What a nanobody needs to hold an arginine-bearing loop

One arginine stands out on this target. It is positively charged and sits in a loop, followed directly by two small alanines, so a binder meets charge and a shallow greasy surface side by side. The target is an EthD domain-containing protein from Agaricomycetes, and the binder is a nanobody. Every structure and every outcome below is computed; nothing here has been measured in a laboratory.

Target sequence: MTIRVVALIKKKEGMTHEEFSDYWGKNHSKIFTSLKAVKQNLIKYNQFHVLPKLQDEFASLGMSLAPYDGAAEFWCEKKEDIFALFSDEEYRQNAVPDEQKFLDRAAVDILVGEDQLKFQKA

Starting nanobody sequence: EVQLVESGGGLVQPGGSLRLSCAASGRTEEIMAMAWFRQAPGQEREFVAGITWRRGRTLYADSVRGRFTNSRDNSKNTLYLQMNSLRAEDTAVYYCAASWSVFTLFTRSSGGGYYWGQGTLVTVSS

Here is the predicted structure of the unmutated complex.
Amino acid sequence: MTIRVVALIKKKEGMTHEEFSDYWGKNHSKIFTSLKAVKQNLIKYNQFHVLPKLQDEFASLGMSLAPYDGAAEFWCEKKEDIFALFSDEEYRQNAVPDEQKFLDRAAVDILVGEDQLKFQKA
Amino acid sequence: EVQLVESGGGLVQPGGSLRLSCAASGRTEEIMAMAWFRQAPGQEREFVAGITWRRGRTLYADSVRGRFTNSRDNSKNTLYLQMNSLRAEDTAVYYCAASWSVFTLFTRSSGGGYYWGQGTLVTVSS
């Protein structure tokens, strides 16, 4: 069973969304994907970047929006893979300090589940 | 980069109570979870209780559930363990642990992912 873990994240206070999205997408992704524990434990890693102008448009129509700036998405074979990744010393040494530069680490919320693809347009 | 100092250990009679404290200093913003482990002579370090730092969700080993209460004071970066109804088998060195990840807490294992304190001795004896 493939598990998908979604970390719903908020940008660090004082950053614009553009600064957050650029750093996370270009800089942090390279640090994170270079970790041995990522290569050993994850099947797939994806970043969902909020589009603020489009999100604001949805809000102006009266829709209720989730209060996050993005989502980090992790696919793994079993829950122990996630535990091994985020307990790893290389993750602590290299990724945790980098997360402090763009991420409000205390404001992360988690979804854990599995994908059930129901339709895909060809 | 995170330092942990335990206090409150000592000698107590069976049925007695003790309260342990653990003060965190240094880069405390890294802390996402904290836990208590214990180690009796000749035994491996075992999970006792844990707490997620932001939301305050608690976990307990079955052997201490209902007798021990884990809590924290965010303003002082301090973790507490209230130990009631103490038994001889609770005798151990108690270690405070802090993790940069809540996922570490849910392994209930001392095998990695923690900063460690020096420990405080709890002796339960007549």

Numbers simply count along each chain as shown, so they don't follow a standard antibody scheme. The arginine is target residue R105, and its neighbors are A106 and A107. Nearby are the acidic D109, a helix carrying the greasy I82, F83 and F86, and another helix with R92, V96 and Q100. The nanobody meets this site with three loops, CDR1, CDR2 and CDR3. In each round, try to guess the answer before reading on.

Round 1. In CDR1, what does the replacement M32E do to the starting design?

Prediction: M32E is expected to be a far weaker binder, so M32 stays. The original methionine rests against the target's R105, and the new glutamate forms a salt bridge with that same arginine. Opposite charges should attract, so the modelled contacts don't explain the large drop.

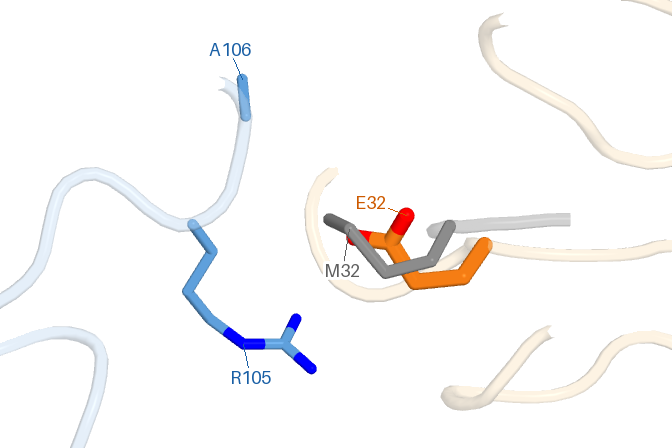
Binder replacement M32E, with the old side chain in gray, the new one in orange and target residues R105 and A106 in blue. Only one of the repeated predictions is pictured each time, with dashes for its possible hydrogen bonds; the text goes by what most predictions agree on, which may be fewer bonds.

Round 2. Also in CDR1, what if a charged side chain becomes its neutral relative, E29Q?

Prediction: No real change in binding is expected, and E29 is kept. Both side chains only graze the target's Q100 and R105. Elsewhere, binder R54 gains a hydrogen bond to the backbone of A107, while binder Y115 loses its hydrogen bond to R92. The charge at position 29 probably matters little because the residue is at the margin of the contact.

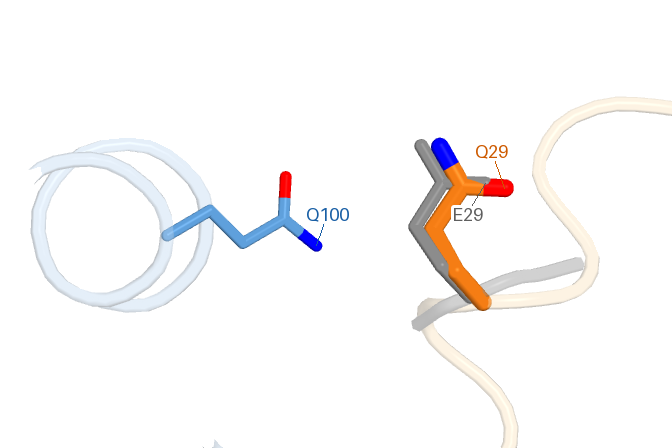
Binder replacement E29Q beside target residue Q100.

Round 3. In CDR3, can an acid take over from an aromatic ring facing a target arginine, as in Y115E?

Prediction: The glutamate version is expected to be a weaker binder, and Y115 remains. The tyrosine lies against the target's R92 and hydrogen-bonds to it. E115 still touches R92 and adds a salt bridge. The likely reason for the loss is that the charge pair doesn't make up for the missing aromatic ring.

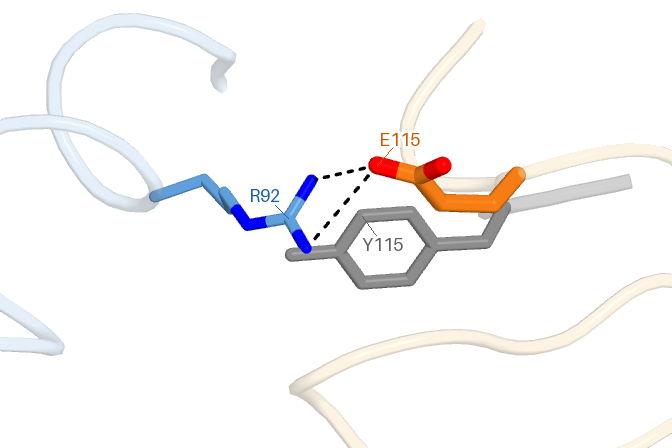
Binder replacement Y115E at target residue R92.

Round 4. Two side chains are trimmed together, E30D in CDR1 + T104S in CDR3. How does the pair fare?

Prediction: Together they are expected to make a weaker binder, and neither is kept. E30 touches V96 and makes a hydrogen bond from its own backbone to R105. D30 still touches V96 but swaps the R105 bond for one to Q100. At position 104, the threonine's hydrogen bond to the target's S87 disappears, and the serine is left only grazing S87. Lost hydrogen bonds may be the cause, but the pair can't be separated here.

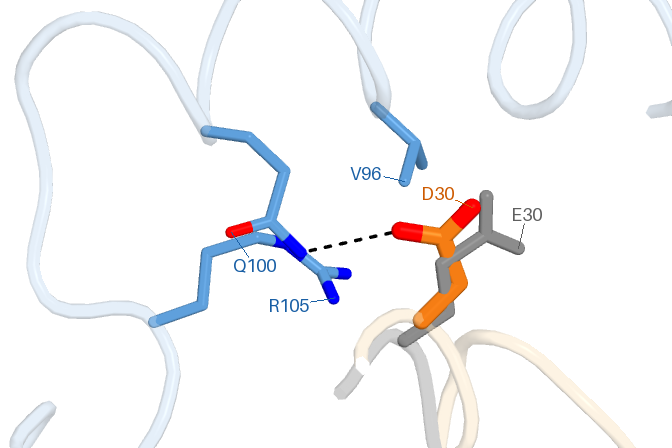
Binder replacement E30D with target residues V96, Q100 and R105.

Round 5. In CDR2, what follows when a positive side chain becomes a greasy one, R55L?

Prediction: R55L is expected to be a weaker binder, so the arginine stays. R55 forms a salt bridge with the target's D109, whereas L55 makes no lasting contact. Leucine has no charge to offer the acid, which probably accounts for the loss.

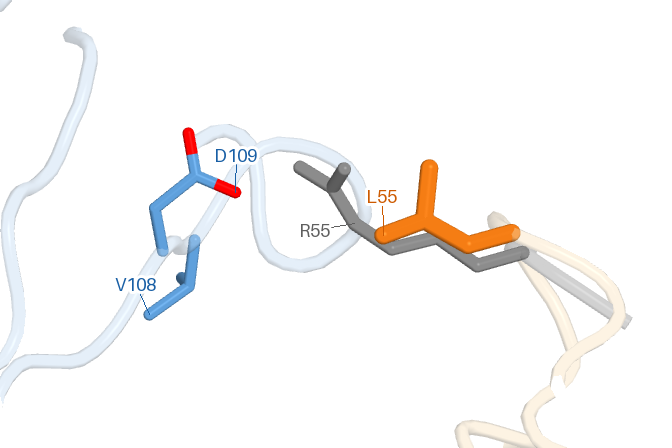
Binder replacement R55L near target residues V108 and D109.

Round 6. What does a joint replacement in CDR1 and CDR2, E30Y + W53R, bring?

Prediction: This pair is expected to be a stronger binder, and both replacements are carried forward in the best design so far. Y30 keeps the contact with V96 and the backbone hydrogen bond to R105, and it also reaches P97 and Q100. W53 had no lasting contact, while R53 rests on A106. In exchange, R54 leaves A106 and Y115 loses its hydrogen bond to R92. The larger surface of the tyrosine may help, but the gain belongs to the pair.

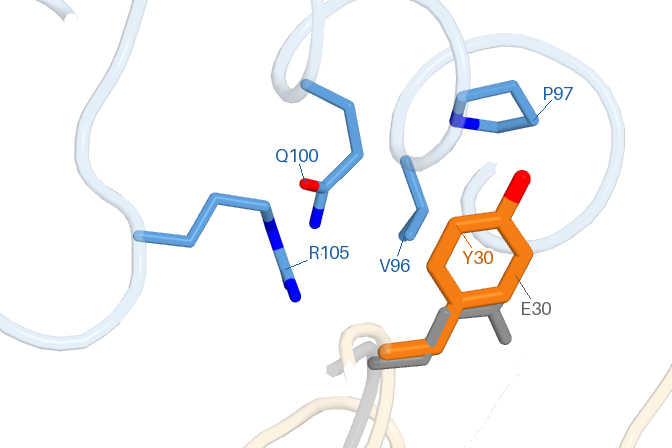
Binder replacement E30Y among target residues V96, P97, Q100 and R105.

Round 7. Now M32Y in CDR1 + W100D in CDR3 are tried on that design. What happens?

Prediction: A far weaker binder is expected, and both original residues are kept. M32 touches R105. W100 spans S87, Y91, R92 and V96, with hydrogen bonds from its side chain to the backbone of F86 and from its own backbone to R105. The model can't place either new residue reliably, so their contacts are unknown. Aspartate is far smaller than tryptophan and has no ring, a plausible cause, though M32Y may share the blame.

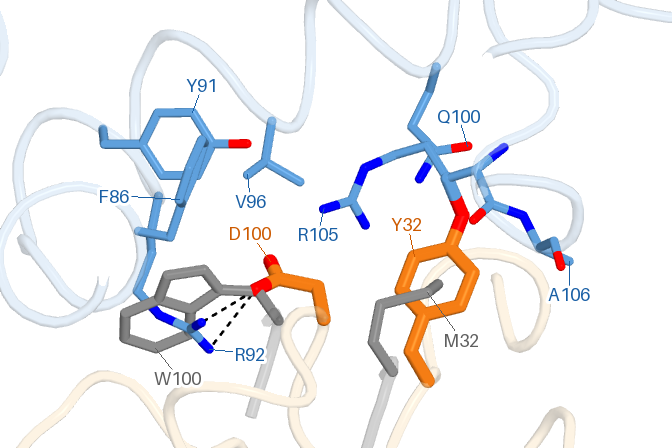
Binder replacements W100D and M32Y with target residues F86, Y91, R92, V96, Q100, R105 and A106.

Round 8. Position 30 comes up again, this time alone. Does Y30D matter?

Prediction: Binding is expected to stay about the same, and Y30 is retained. The aspartate gives up the contact with P97 but keeps V96 and the backbone hydrogen bond to R105. It also hydrogen-bonds to Q100, and Y115 regains its hydrogen bond to R92. New polar contacts may offset the lost surface. The tyrosine alone is therefore not a proven source of the gain in round 6.

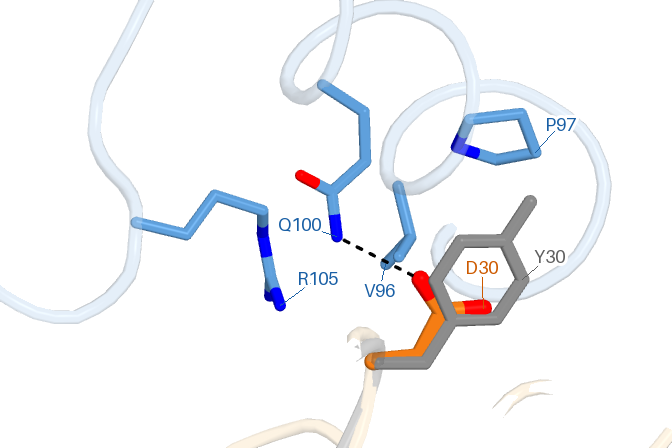
Binder replacement Y30D with target residues V96, P97, Q100 and R105.

Round 9. In CDR3, how does the smallest residue compare with a long, charged one, G113R?

Prediction: G113R is expected to be a far weaker binder, and the glycine stays. G113 only grazes S87, while R113 presses on S87 and E89 and forms a salt bridge with E89. Y115, however, loses its contact with R92. An arginine is much bulkier than a glycine and may disturb the loop, at a cost the new salt bridge doesn't repay.

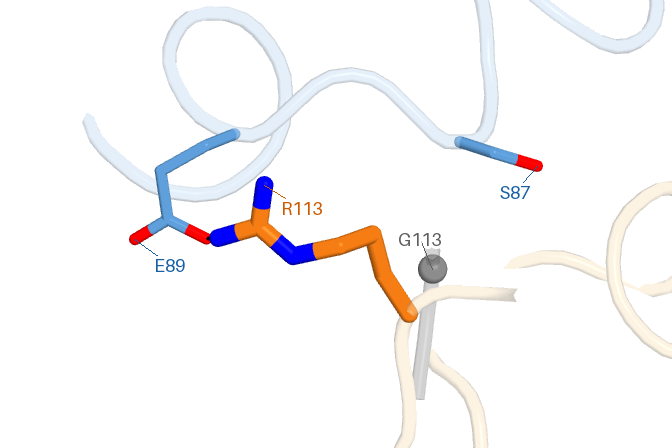
Binder replacement G113R beside target residues S87 and E89.

Round 10. Two CDR3 positions change at once, F103Y + G113M. What is the result?

Prediction: The double replacement is expected to be a far weaker binder, and neither half is adopted. F103 sits against the target's I82, F83, F86 and I110, a thoroughly greasy set, and G113 again only grazes S87. Neither new residue is placed reliably by the model. A polar hydroxyl among greasy side chains and extra bulk at 113 could each hurt, and this round can't divide the cost.

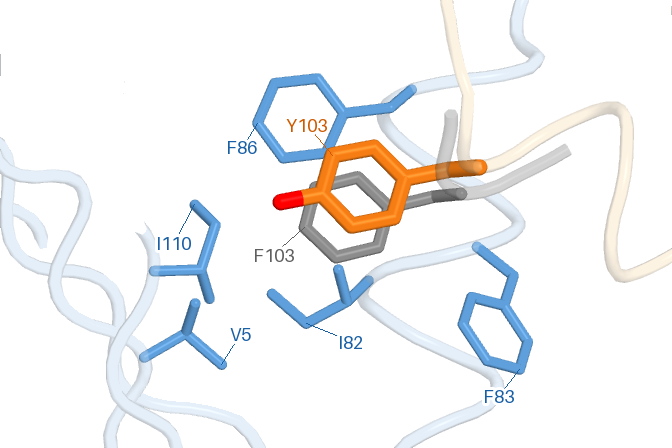
Binder replacement F103Y with target residues V5, I82, F83, F86 and I110.

Round 11. F103Y returns with a different partner, Y30V in CDR1. Does the new company change the answer?

Prediction: The pair is expected to be a weaker binder, so Y30 and F103 both stay. V30 keeps V96 and the backbone hydrogen bond to R105 but loses P97 and Q100. Y103 still touches I82, F83 and F86 but not I110. Valine is smaller than tyrosine and covers less of the target, which may contribute alongside the change at 103.

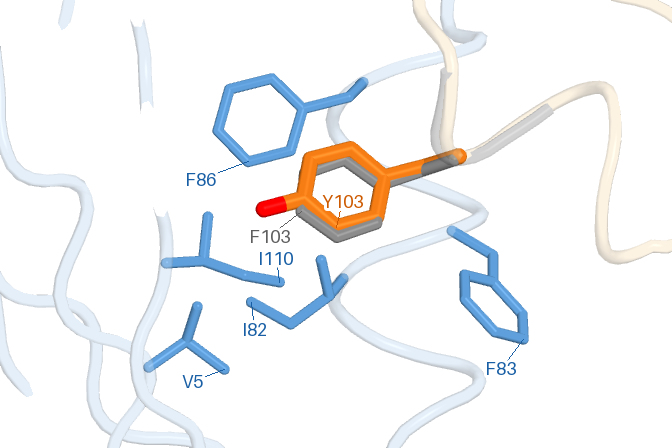
Binder replacement F103Y, paired here with Y30V, near target residues V5, I82, F83, F86 and I110.

Round 12. What about Y30L in CDR1 + R54T in CDR2?

Prediction: A weaker binder is expected, and both replacements are dropped. L30 touches only Q100, without V96, P97 or the backbone hydrogen bond to R105. R54 has a salt bridge with D109, a contact with A107 and hydrogen bonds to the backbone of A106 and V108; T54 keeps only the bond to A106. R53 also leaves A106, although Y115 regains its hydrogen bond to R92. Threonine carries no charge to pair with D109, a likely part of the loss.

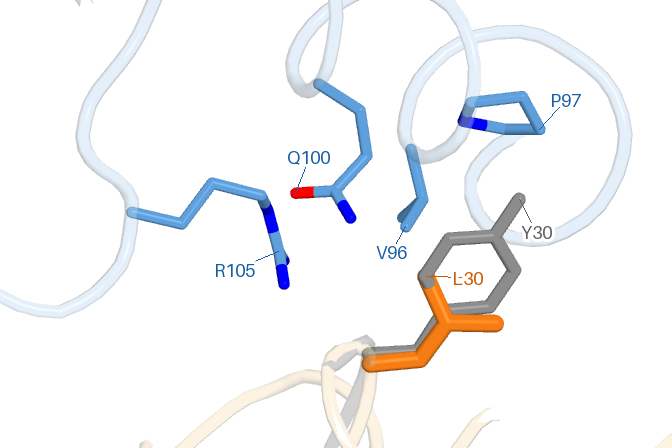
Binder replacement Y30L with target residues V96, P97, Q100 and R105.

Round 13. Can two side chains shed their hydroxyl groups together, Y30F in CDR1 + T104G in CDR3?

Prediction: Little difference in binding is expected, and the best design so far is unchanged. F30 keeps every contact of Y30, so the ring probably matters more here than its hydroxyl. G104 loses the hydrogen bond to S87. Around it, V102 gains R105 and V108 and F103 gains V5, while F103 and T107 leave F83 and S101 leaves F86. These shifts may balance out.

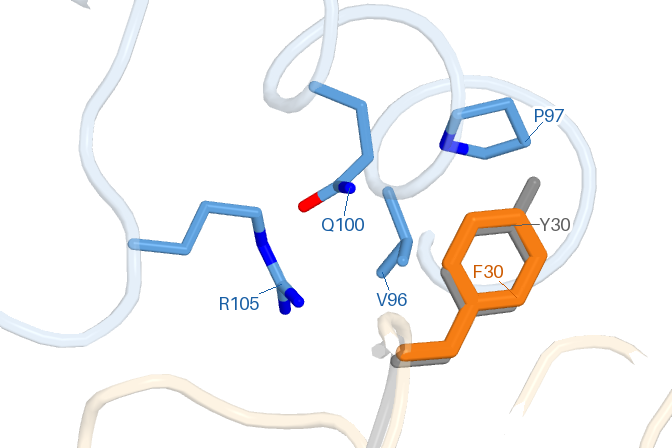
Binder replacement Y30F with target residues V96, P97, Q100 and R105.

Round 14. In CDR3, what does a stiffer residue do in place of a flexible one, G112P?

Prediction: G112P is expected to be a stronger binder, and it joins E30Y and W53R in the best design so far. Position 112 itself only grazes S87 before and after. The gains are next door: G113 forms a backbone-to-backbone hydrogen bond with S87, and F103 reaches V5. Proline is more rigid than glycine, so it may hold the loop in a favorable shape.

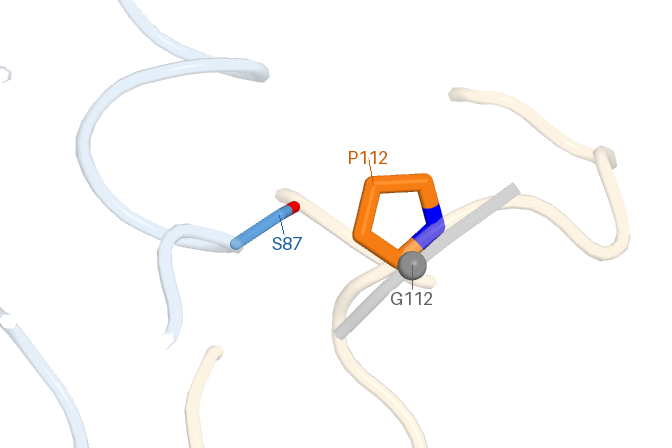
Binder replacement G112P beside target residue S87.

Round 15. Finally for CDR2 and CDR3, how does R54W + S101A perform?

Prediction: This combination is expected to be a weaker binder, and R54 and S101 stay. R54 pairs with D109 and touches A107, despite lying near the like-charged K10. W54 touches only A106. A101 keeps the serine's contact with F86, but G113 loses its backbone bond to S87. Tryptophan can't replace the charge facing D109, which may explain much of the drop, though S101A isn't tested alone.

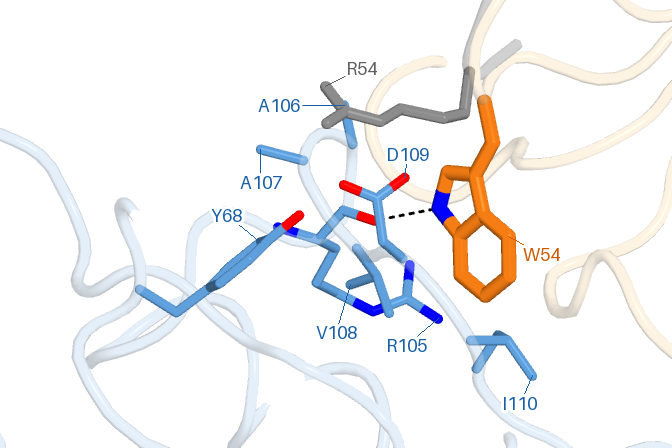
Binder replacement R54W with target residues Y68, R105, A106, A107, V108, D109 and I110.

The best design overall is therefore the start with E30Y, W53R and G112P, and it is predicted to be a far stronger binder than the start.

Final nanobody sequence: EVQLVESGGGLVQPGGSLRLSCAASGRTEYIMAMAWFRQAPGQEREFVAGITRRRGRTLYADSVRGRFTNSRDNSKNTLYLQMNSLRAEDTAVYYCAASWSVFTLFTRSSGPGYYWGQGTLVTVSS

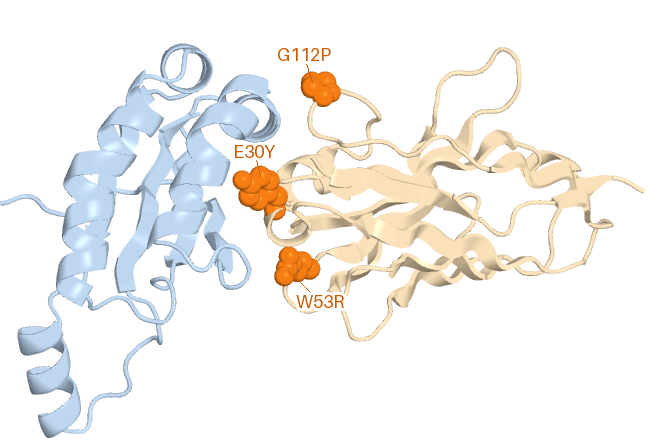
The whole final complex, with the target in pale blue, the binder in pale orange and the side chains that differ from the start as orange spheres.

What does this target want from a binder? The predictions favor positive charge in CDR2 facing D109: R55L alone is costly, and both pairs that remove R54 lose ground. They favor an aromatic ring at Y115 against R92, and a methionine rather than an acid at position 32 by R105. In CDR3, a large aromatic at W100 and a purely greasy F103 against I82, F83, F86 and I110 look valuable, though both were only tested alongside other replacements. Position 30 is more tolerant: tyrosine and aspartate come out level, phenylalanine seems acceptable, and the smaller greasy residues appear only in weaker pairs. The hydrogen bond from T104 to S87 may be dispensable. Proline suits position 112, while its neighbor 113 is best left as glycine. The main thing to avoid is trusting a new salt bridge by itself: M32E, Y115E and G113R each gain one, and each is still predicted to bind less well.